Engineer: What is the target?

Analyst: A DUF2188 domain-containing protein from Alphaproteobacteria, possibly just one domain of it. The site spans an acidic loop, a neighbouring strand and one face of a helix.

Engineer: The target sequence is: MATAAIHIVPDDSFDDWIVRGDIGDEFGHYPTREAAERVAEAIAQQRETELVVHLPDGRTTCRSFAKGWLARLFRR

The starting antibody Fv, with heavy (HC) and light (LC) variable domains, is: VH: EVKLVESGEGLVKPGGSLKLSCAASGFTFSSYRMSWVRQTPEKRLDWVAYISKGGSSTYYADTVKGRFTISRDNARNTLYLQMSSLKSEDTAMYYCTRGMEARHNLYMDVWGTGTTVTVSS VL: DIVMTQSQKFMSTSVGDRVSVTCKASQNILDNLAWYQQKSGQSPKVVIYSASDRYSGVPDRFTGSGSGTDFTLTISNVQSEDLAEYFCHQAFTFPLTFGGGTKLEIK

Modelled complex:
């Protein structure tokens, strides 16, 4: 199964928080980071992939929902 | 009173164009995310397009992407839908809808009165 | 796209009864579900949002329940003014999608 990450990105004017895949395929626009995180976490869990949060200051955070043995294989 | 009133109804041939407007009153328009939703003659509800508060973010249903453009003028309290390359399957009642934030997500709590678009040879 | 299914197209009931309208999502949408009421000749009105929260002014005889994929709108002590079509709607991801509707008839 493809393991494309799920991203949370603020829009350029900070109107919305956007949940999208690696290639920009959008899942939705959300009014708050918290709303976006609830949705993105559920998608990342279902797809057993990573969740990447992009902050307005350019920092990112990453959480993995890959199964444990798969995560250990890919950390090398 | 919170109110949304659409206008711009029309009978158009396939391939034609039409612009819908939605006048908002009774609330601070610029504080709300908006959508267009249409109801087909078979009564099916299809979400069409979404726009953020400032208009910087938009999203379209695949069936209308590239043919329709949602926009807003916050100074005039007006939402727009520019439709082009119209097809018979675009025939519907078009509703302007206001987004409601609840539990950190969006729902459509105010619906306009609707305006009819008919695409026919 | 998330498919929202309302398996019952028509339901008949009597004033004073309890009726339940069901909606199934093709995937987990958490609690991101709304119920809309549409009376003949009118635009839809939101009744329930976030699966179980009543919109302002909606009588407490309307109850929303469920989460994940299976959702129910229950109308207790049905009144004649509840004659309408009821649609579920998912607000989880784009494209936003609606159920096909359930028309409630009052005997």
């Amino acid at each position: 199964m493809a393991t494309a990450a799920i991203h949370i990105v603020p829009d350029d004017s900070f109107d919305d928080w956007i949940v999208r895949g690696d290639i920009g395929d959008e899942f939705g626009h959300y009014p708050t980071r918290e709303a976006a995180e609830r949705v993105a976490e559920a998608i990342a869990q279902q797809r057993e992939t990573e969740l990447v949060v992009h902050l307005p200051d350019g920092r990112t955070t990453c959480r993995s929902f890959a199964k444990g043995w798969l995560a250990r294989l890919f950390r090398r | 009173e919170v109110k949304l009133v659409e206008s711009g109804e029309g009978l158009v041939k396939p391939g034609g164009s039409l612009k819908l407007s939605c006048a908002a009153s009774g609330f601070t328009f610029s504080s709300y995310r908006m959508s267009w939703v249409r109801q087909t003659p078979e009564k099916r509800l299809d979400w069409v397009a979404y726009i953020s508060k400032g208009g910087s973010s938009t999203y379209y249903a695949d069936t209308v992407k590239g043919r329709f453009t949602i926009s807003r003028d916050n100074a005039r309290n007006t939402l727009y839908l520019q439709m082009s390359s119209l097809k018979s399957e675009d025939t519907a009642m078009y509703y302007c809808t206001r987004g409601m934030e609840a539990r950190h997500n969006l729902y459509m709590d105010v619906w306009g009165t609707g305006t009819t678009v008919t695409v026919s040879s | 796209d998330i498919v929202m299914t309302q398996s019952q197209k028509f339901m008949s009931t009597s004033v004073g009864d309890r009726v339940s309208v069901t909606c199934k999502a093709s995937q987990n949408i958490l609690d991101n579900l709304a119920w809309y009421q549409q009376k003949s000749g009118q635009s839809p009105k939101v009744v329930i949002y976030s699966a179980s929260d009543r919109y302002s002014g909606v009588p407490d005889r309307f109850t929303g329940s469920g989460s994940g994929t299976d959702f129910t709108l229950t109308i207790s002590n049905v009144q004649s003014e509840d004659l309408a079509e009821y649609f579920c709607h998912q607000a989880f991801t784009f494209p936003l999608t609606f159920g096909g509707g359930t028309k409630l008839e009052i005997k």

How do they meet?

Analyst: All structures and binding changes here are computed, and none is confirmed by measurement. Numbering runs sequentially along each chain, and residues without an HC or LC tag are the target's. HC CDR-H1 and CDR-H2 meet the loop aspartates D11, D15 and D16, LC CDR-L3 lies along the strand from F27 to Y30, and LC CDR-L1 reaches the helix at R38 and A42. Each candidate is compared with the parent, the best design so far.

Engineer: What is the expected effect of HC G54H, LC D31W and LC F92Y together?

Analyst: They are expected to diminish binding greatly. In the parent, the HC G54 backbone hydrogen-bonds to D15, LC D31 forms a salt bridge with R38, and LC F92 rests against V39, A42 and I43. Tryptophan removes the charge pairing, and tyrosine brings a hydroxyl toward a hydrophobic patch. Either could hurt, but the candidate has no reliable pose to check.

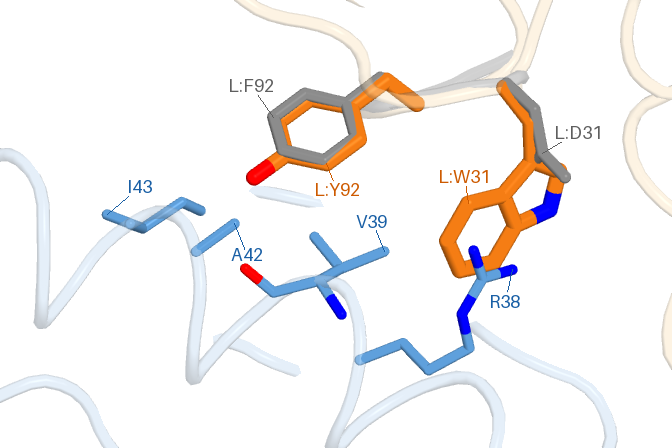
LC F92Y and LC D31W, overlaid on the parent's pose near target R38, V39, A42 and I43, with old side chains gray, new ones orange and target residues blue. Each close-up shows one of several predicted models, with close polar atoms joined by dashes; the text goes by what most predictions agree on, which may be fewer bonds.

Engineer: Any binding benefit from HC S57N with HC R103E?

Analyst: None; the pair is a predicted liability. HC S57 hydrogen-bonds to D11, while HC R103 in CDR-H3 only grazes R38. Glutamate might seem a better neighbour for R38, so these contacts don't explain the loss, and the new placement is uncertain.

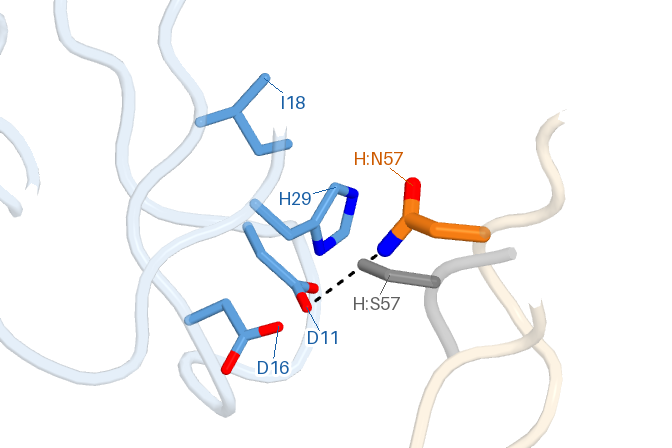
HC S57N beside target D11, D16, I18 and H29.

Engineer: Is it correct to say that HC R33F with LC L30D outperforms the parent?

Analyst: Incorrect; it is predicted to underperform badly. HC R33 forms a salt bridge with D16, hydrogen-bonds to the D15 backbone and leans on P31. Phenylalanine can supply neither polar interaction, and LC L30D puts a charge where leucine covers A42. Both look like chemical mismatches, though no dependable pose emerges.

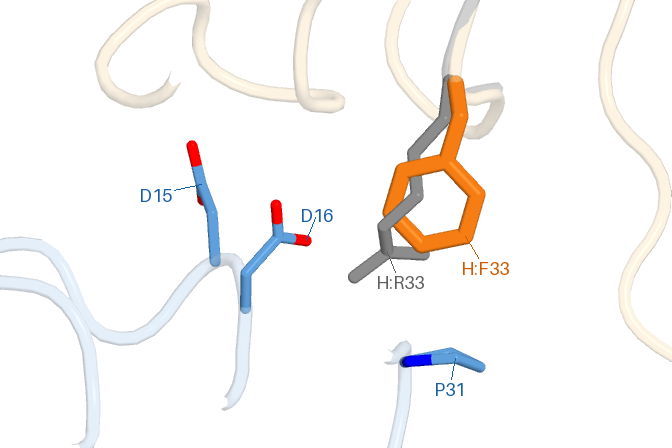
HC R33F, overlaid on the parent's pose near target D15, D16 and P31.

Engineer: Is HC N105F with LC F92L an improvement?

Analyst: No, it's a big predicted step backward, with no settled binding mode. HC N105 sits against Y30, where a ring might crowd. LC F92 hydrogen-bonds to Y30 through its backbone, which leucine could still do, but a smaller side chain may cover V39, A42 and I43 less well.

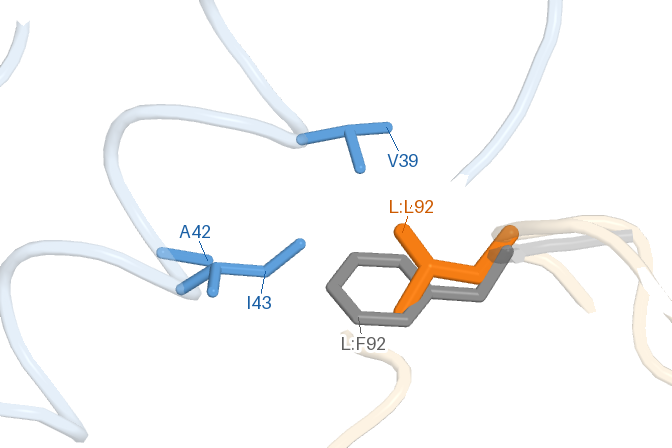
LC F92L, overlaid on the parent's pose near target V39, A42 and I43.

Engineer: Do HC S57T and HC E101Q cost us anything?

Analyst: Yes, much of the predicted binding is lost. Threonine retains a hydroxyl like the one HC S57 offers D11, and glutamine is about the size of HC E101, which lies against P31. Added branching or lost charge may matter, but the contacts give no clear cause and the pose is unresolved.

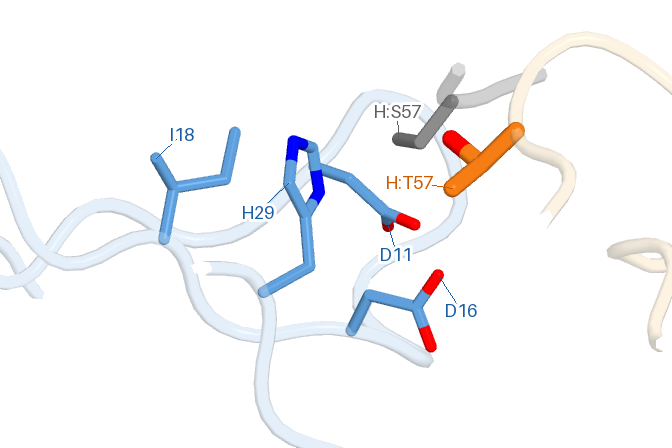
HC S57T beside target D11, D16, I18 and H29.

Engineer: What should I expect from LC D31S with LC F92I?

Analyst: Expect sharply diminished binding. Serine gives up the salt bridge to R38, and isoleucine replaces the flat ring on V39, A42 and I43 with a branched group. The modelled placement is unreliable, but I infer that weakening both holds on the helix is too much.

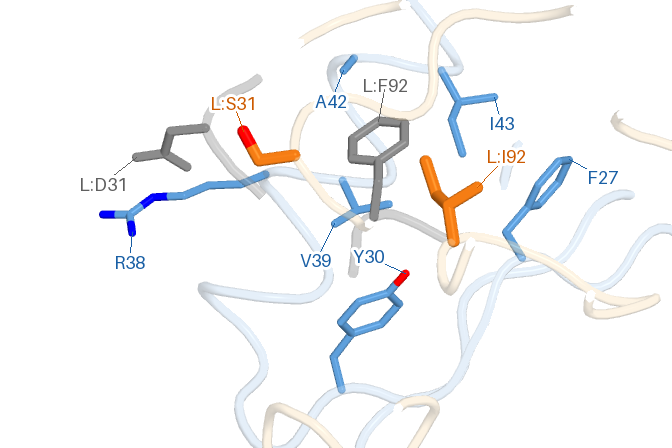
LC F92I and LC D31S beside target F27, Y30, R38, V39, A42 and I43.

Engineer: Any benefit from HC S57H, HC Y59N and LC F92L?

Analyst: None; they are a severe predicted liability. Histidine is bulkier than the serine bonding to D11. HC Y59 lies against E26 and hydrogen-bonds to its backbone, probably beyond asparagine's reach. The ring of LC F92 also leaves the helix. No trustworthy pose is available, and the blame cannot be divided.

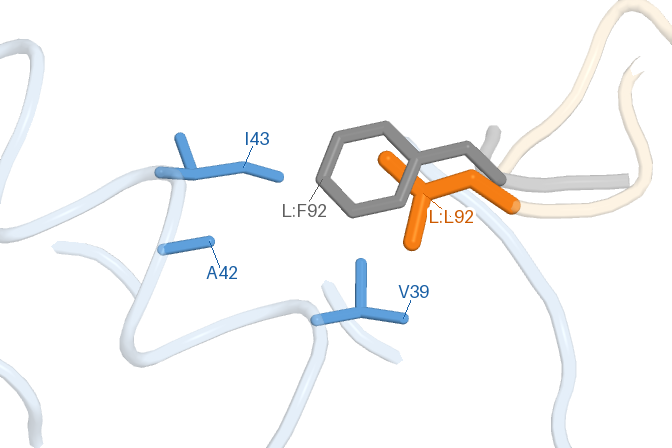
LC F92L, overlaid on the parent's pose near target V39, A42 and I43.

Engineer: Does HC S57N with LC F94Y outperform the parent?

Analyst: It does in the prediction, and it becomes the parent. LC Y94 keeps the backbone-to-backbone hydrogen bond with F27 and the contact with G28 and H29, while adding packing on F27 and a hydrogen bond to H29. HC N57 still bonds to D11, although HC R33 loses its polar links to D15 and D16. Tyrosine's hydroxyl is a plausible source of the gain, but it isn't isolated. HC S57N has now appeared in both a loss and a gain, so its companion matters.

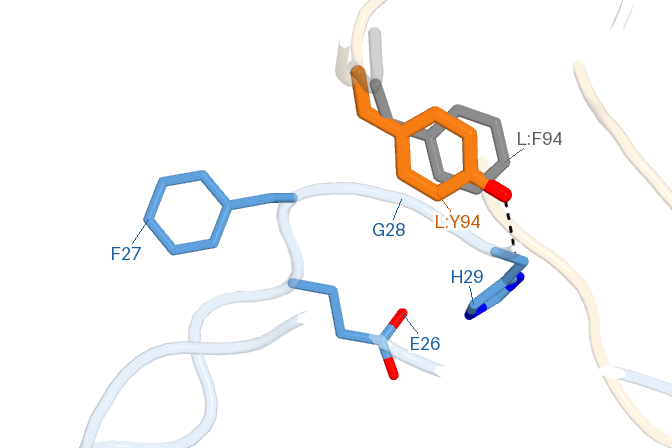
LC F94Y beside target E26, F27, G28 and H29.

Engineer: Is HC H104Y with LC Y94F an improvement?

Analyst: No, it's a long step backward in predicted binding, and the pose becomes uncertain. Reverting LC Y94 removes the hydroxyl available to H29. HC H104 in CDR-H3 only brushes P31, yet a larger ring there could also contribute.

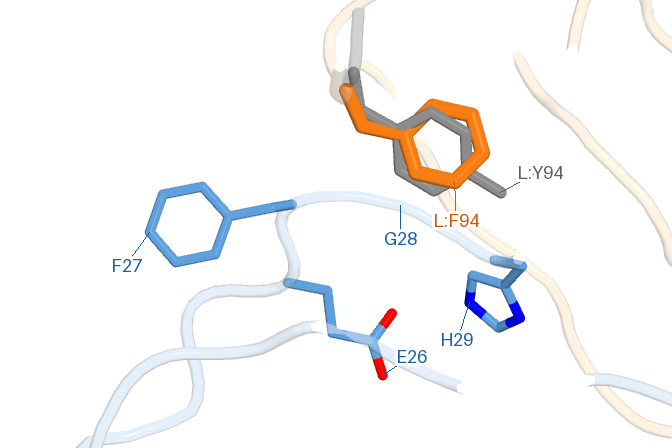
LC Y94F beside target E26, F27, G28 and H29.

Engineer: Do LC Y55H and LC A91S cost us anything?

Analyst: No, they gain predicted binding, and both carry forward. LC position 55 in CDR-L2 has no lasting target contact before or after, and LC S91 merely skims Y30. Elsewhere, HC R33 recovers its bonds to D15 and D16 and HC N57 settles against D11, while HC S56 loses its bond to D11 and HC N105 leaves Y30. Direct contacts don't explain the gain; the loops may be shifting subtly.

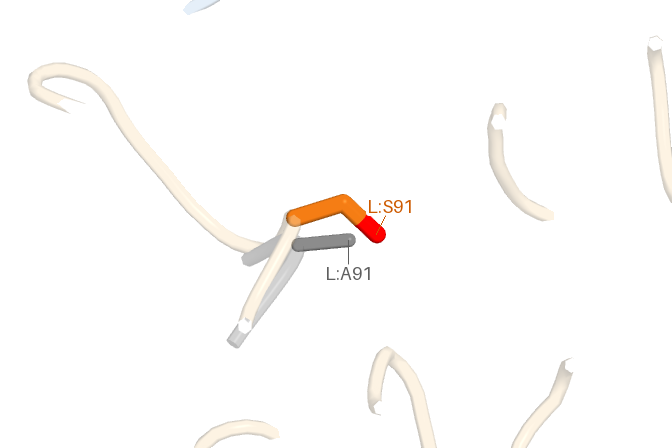
LC A91S, with no target residue near enough to be drawn.

Engineer: What is the expected effect of HC R33K, HC Y50E and LC D31G?

Analyst: They are expected to diminish binding heavily, leaving no credible pose. Lysine keeps the charge but lacks the broad bonding group that HC R33 presents to D15 and D16. HC Y50 hydrogen-bonds to D16 and touches H29, whereas glutamate would probably repel D16. Glycine also removes the salt bridge from LC D31 to R38.

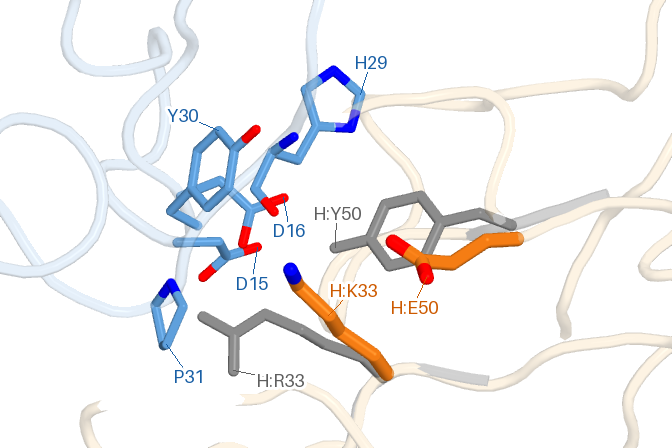
HC R33K and HC Y50E, overlaid on the parent's pose near target D15, D16, H29, Y30 and P31.

Engineer: Any benefit from HC R33Q with HC H104Y?

Analyst: None; this is a major predicted liability. HC Q33 loses the bonds to D15 and D16 and hardly reaches P31. In this parent, HC H104 touches E34 and R38 and hydrogen-bonds to E34; tyrosine adds contact with A35 but drops that bond. LC Y94 also loses its bond to H29. CDR-H2 gains hydrogen bonds to D11 and D15, which apparently do not compensate.

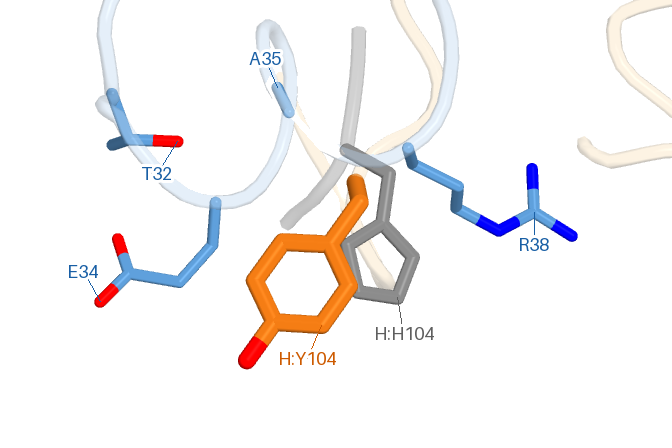
HC H104Y beside target T32, E34, A35 and R38.

Engineer: Is it correct that HC G54R, HC Y59R and LC L30F outperform the parent?

Analyst: Incorrect; they are predicted to underperform by a wide margin. The pose shifts. HC R54 trades the backbone bond to D15 for contact with S13 and a bond to the D12 backbone. HC R59 leaves E26 to bond with H29, and LC F30 keeps R38 but loses A42. Despite gains such as a salt bridge from HC K53 to D15, HC Y50 comes off H29, and HC R33 and HC E101 stop packing against P31. Extra positive charge near the acidic loop seems not to repay the lost fit.

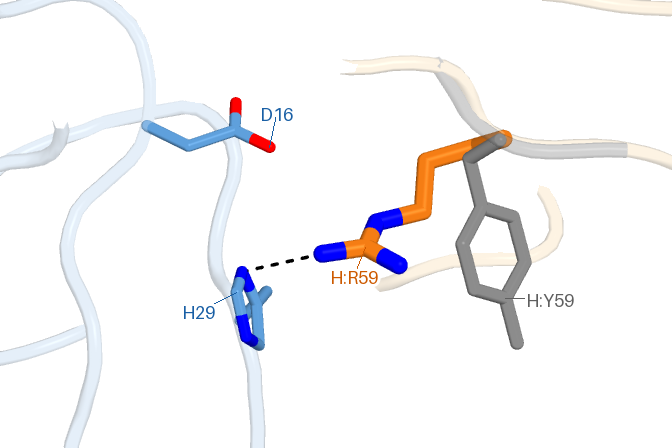
HC Y59R beside target D16 and H29, with the parent overlaid on the new pose.

Engineer: Is HC Y59H with LC F92L an improvement?

Analyst: No, it's a large predicted step backward, without a convincing pose. Histidine offers E26 a smaller ring, and leucine again reduces the surface facing V39, A42 and I43. Every candidate replacing LC F92 has fared much worse, which suggests it matters, although it never changes alone.

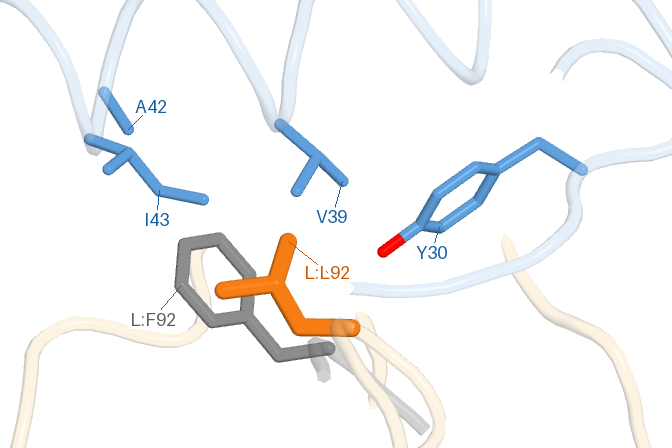
LC F92L, overlaid on the parent's pose near target Y30, V39, A42 and I43.

Engineer: Do HC G54Y, HC A102G and LC N32F cost us anything?

Analyst: No, they gain predicted binding and are all kept. LC N32 in CDR-L1 scarcely reaches R38 and V39, whereas phenylalanine packs against both, plausibly suiting valine and the long arginine side chain. HC Y54 preserves the backbone bond to D15 and adds side-chain contact there, while HC S52 and HC S56 gain hydrogen bonds to D15. HC position 102 stays clear of the target. With histidine and arginine at HC position 54, the candidates lost ground, but bulk itself appears tolerable. None of these substitutions can take sole credit.

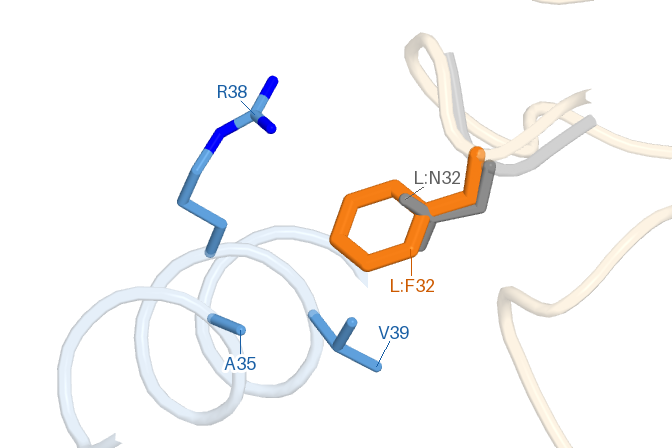
LC N32F beside target A35, R38 and V39.

Engineer: Which design is best overall?

Analyst: That last candidate, carrying HC G54Y, HC S57N, HC A102G, LC N32F, LC Y55H, LC A91S and LC F94Y. It is predicted to bind far better than the start, and its modelled interface is confident.

Its sequence is: VH: EVKLVESGEGLVKPGGSLKLSCAASGFTFSSYRMSWVRQTPEKRLDWVAYISKYGSNTYYADTVKGRFTISRDNARNTLYLQMSSLKSEDTAMYYCTRGMEGRHNLYMDVWGTGTTVTVSS VL: DIVMTQSQKFMSTSVGDRVSVTCKASQNILDFLAWYQQKSGQSPKVVIYSASDRHSGVPDRFTGSGSGTDFTLTISNVQSEDLAEYFCHQSFTYPLTFGGGTKLEIK

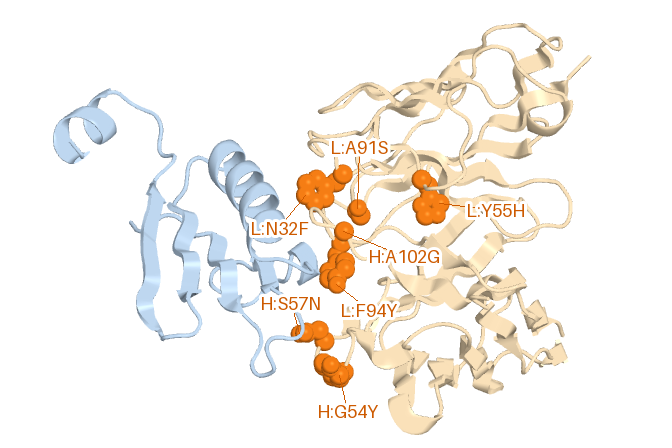
The whole final complex, with the target pale blue, the binder pale orange and side chains that differ from the start as orange spheres.

Engineer: So what does this target want from a binder?

Analyst: At the acidic loop, the predictions favor arginine at HC 33 and tyrosine at HC 50 for D16, with hydrogen-bond donors around D15 and D11: HC S52, HC S56, HC N57 and the backbone of HC Y54. Along the strand, they favor LC Y94, pairing its backbone with F27 and bonding to H29. On the helix, they favor phenylalanines at LC 32 and LC 92 over the V39, A42 and I43 patch, leucine at LC 30, and LC D31 and HC H104 as polar partners for R38.

They disfavor replacing HC R33, LC D31 or LC F92, swapping out HC Y59, and putting acids beside D16 or A42. Since substitutions always come in groups, each of these preferences is an inference.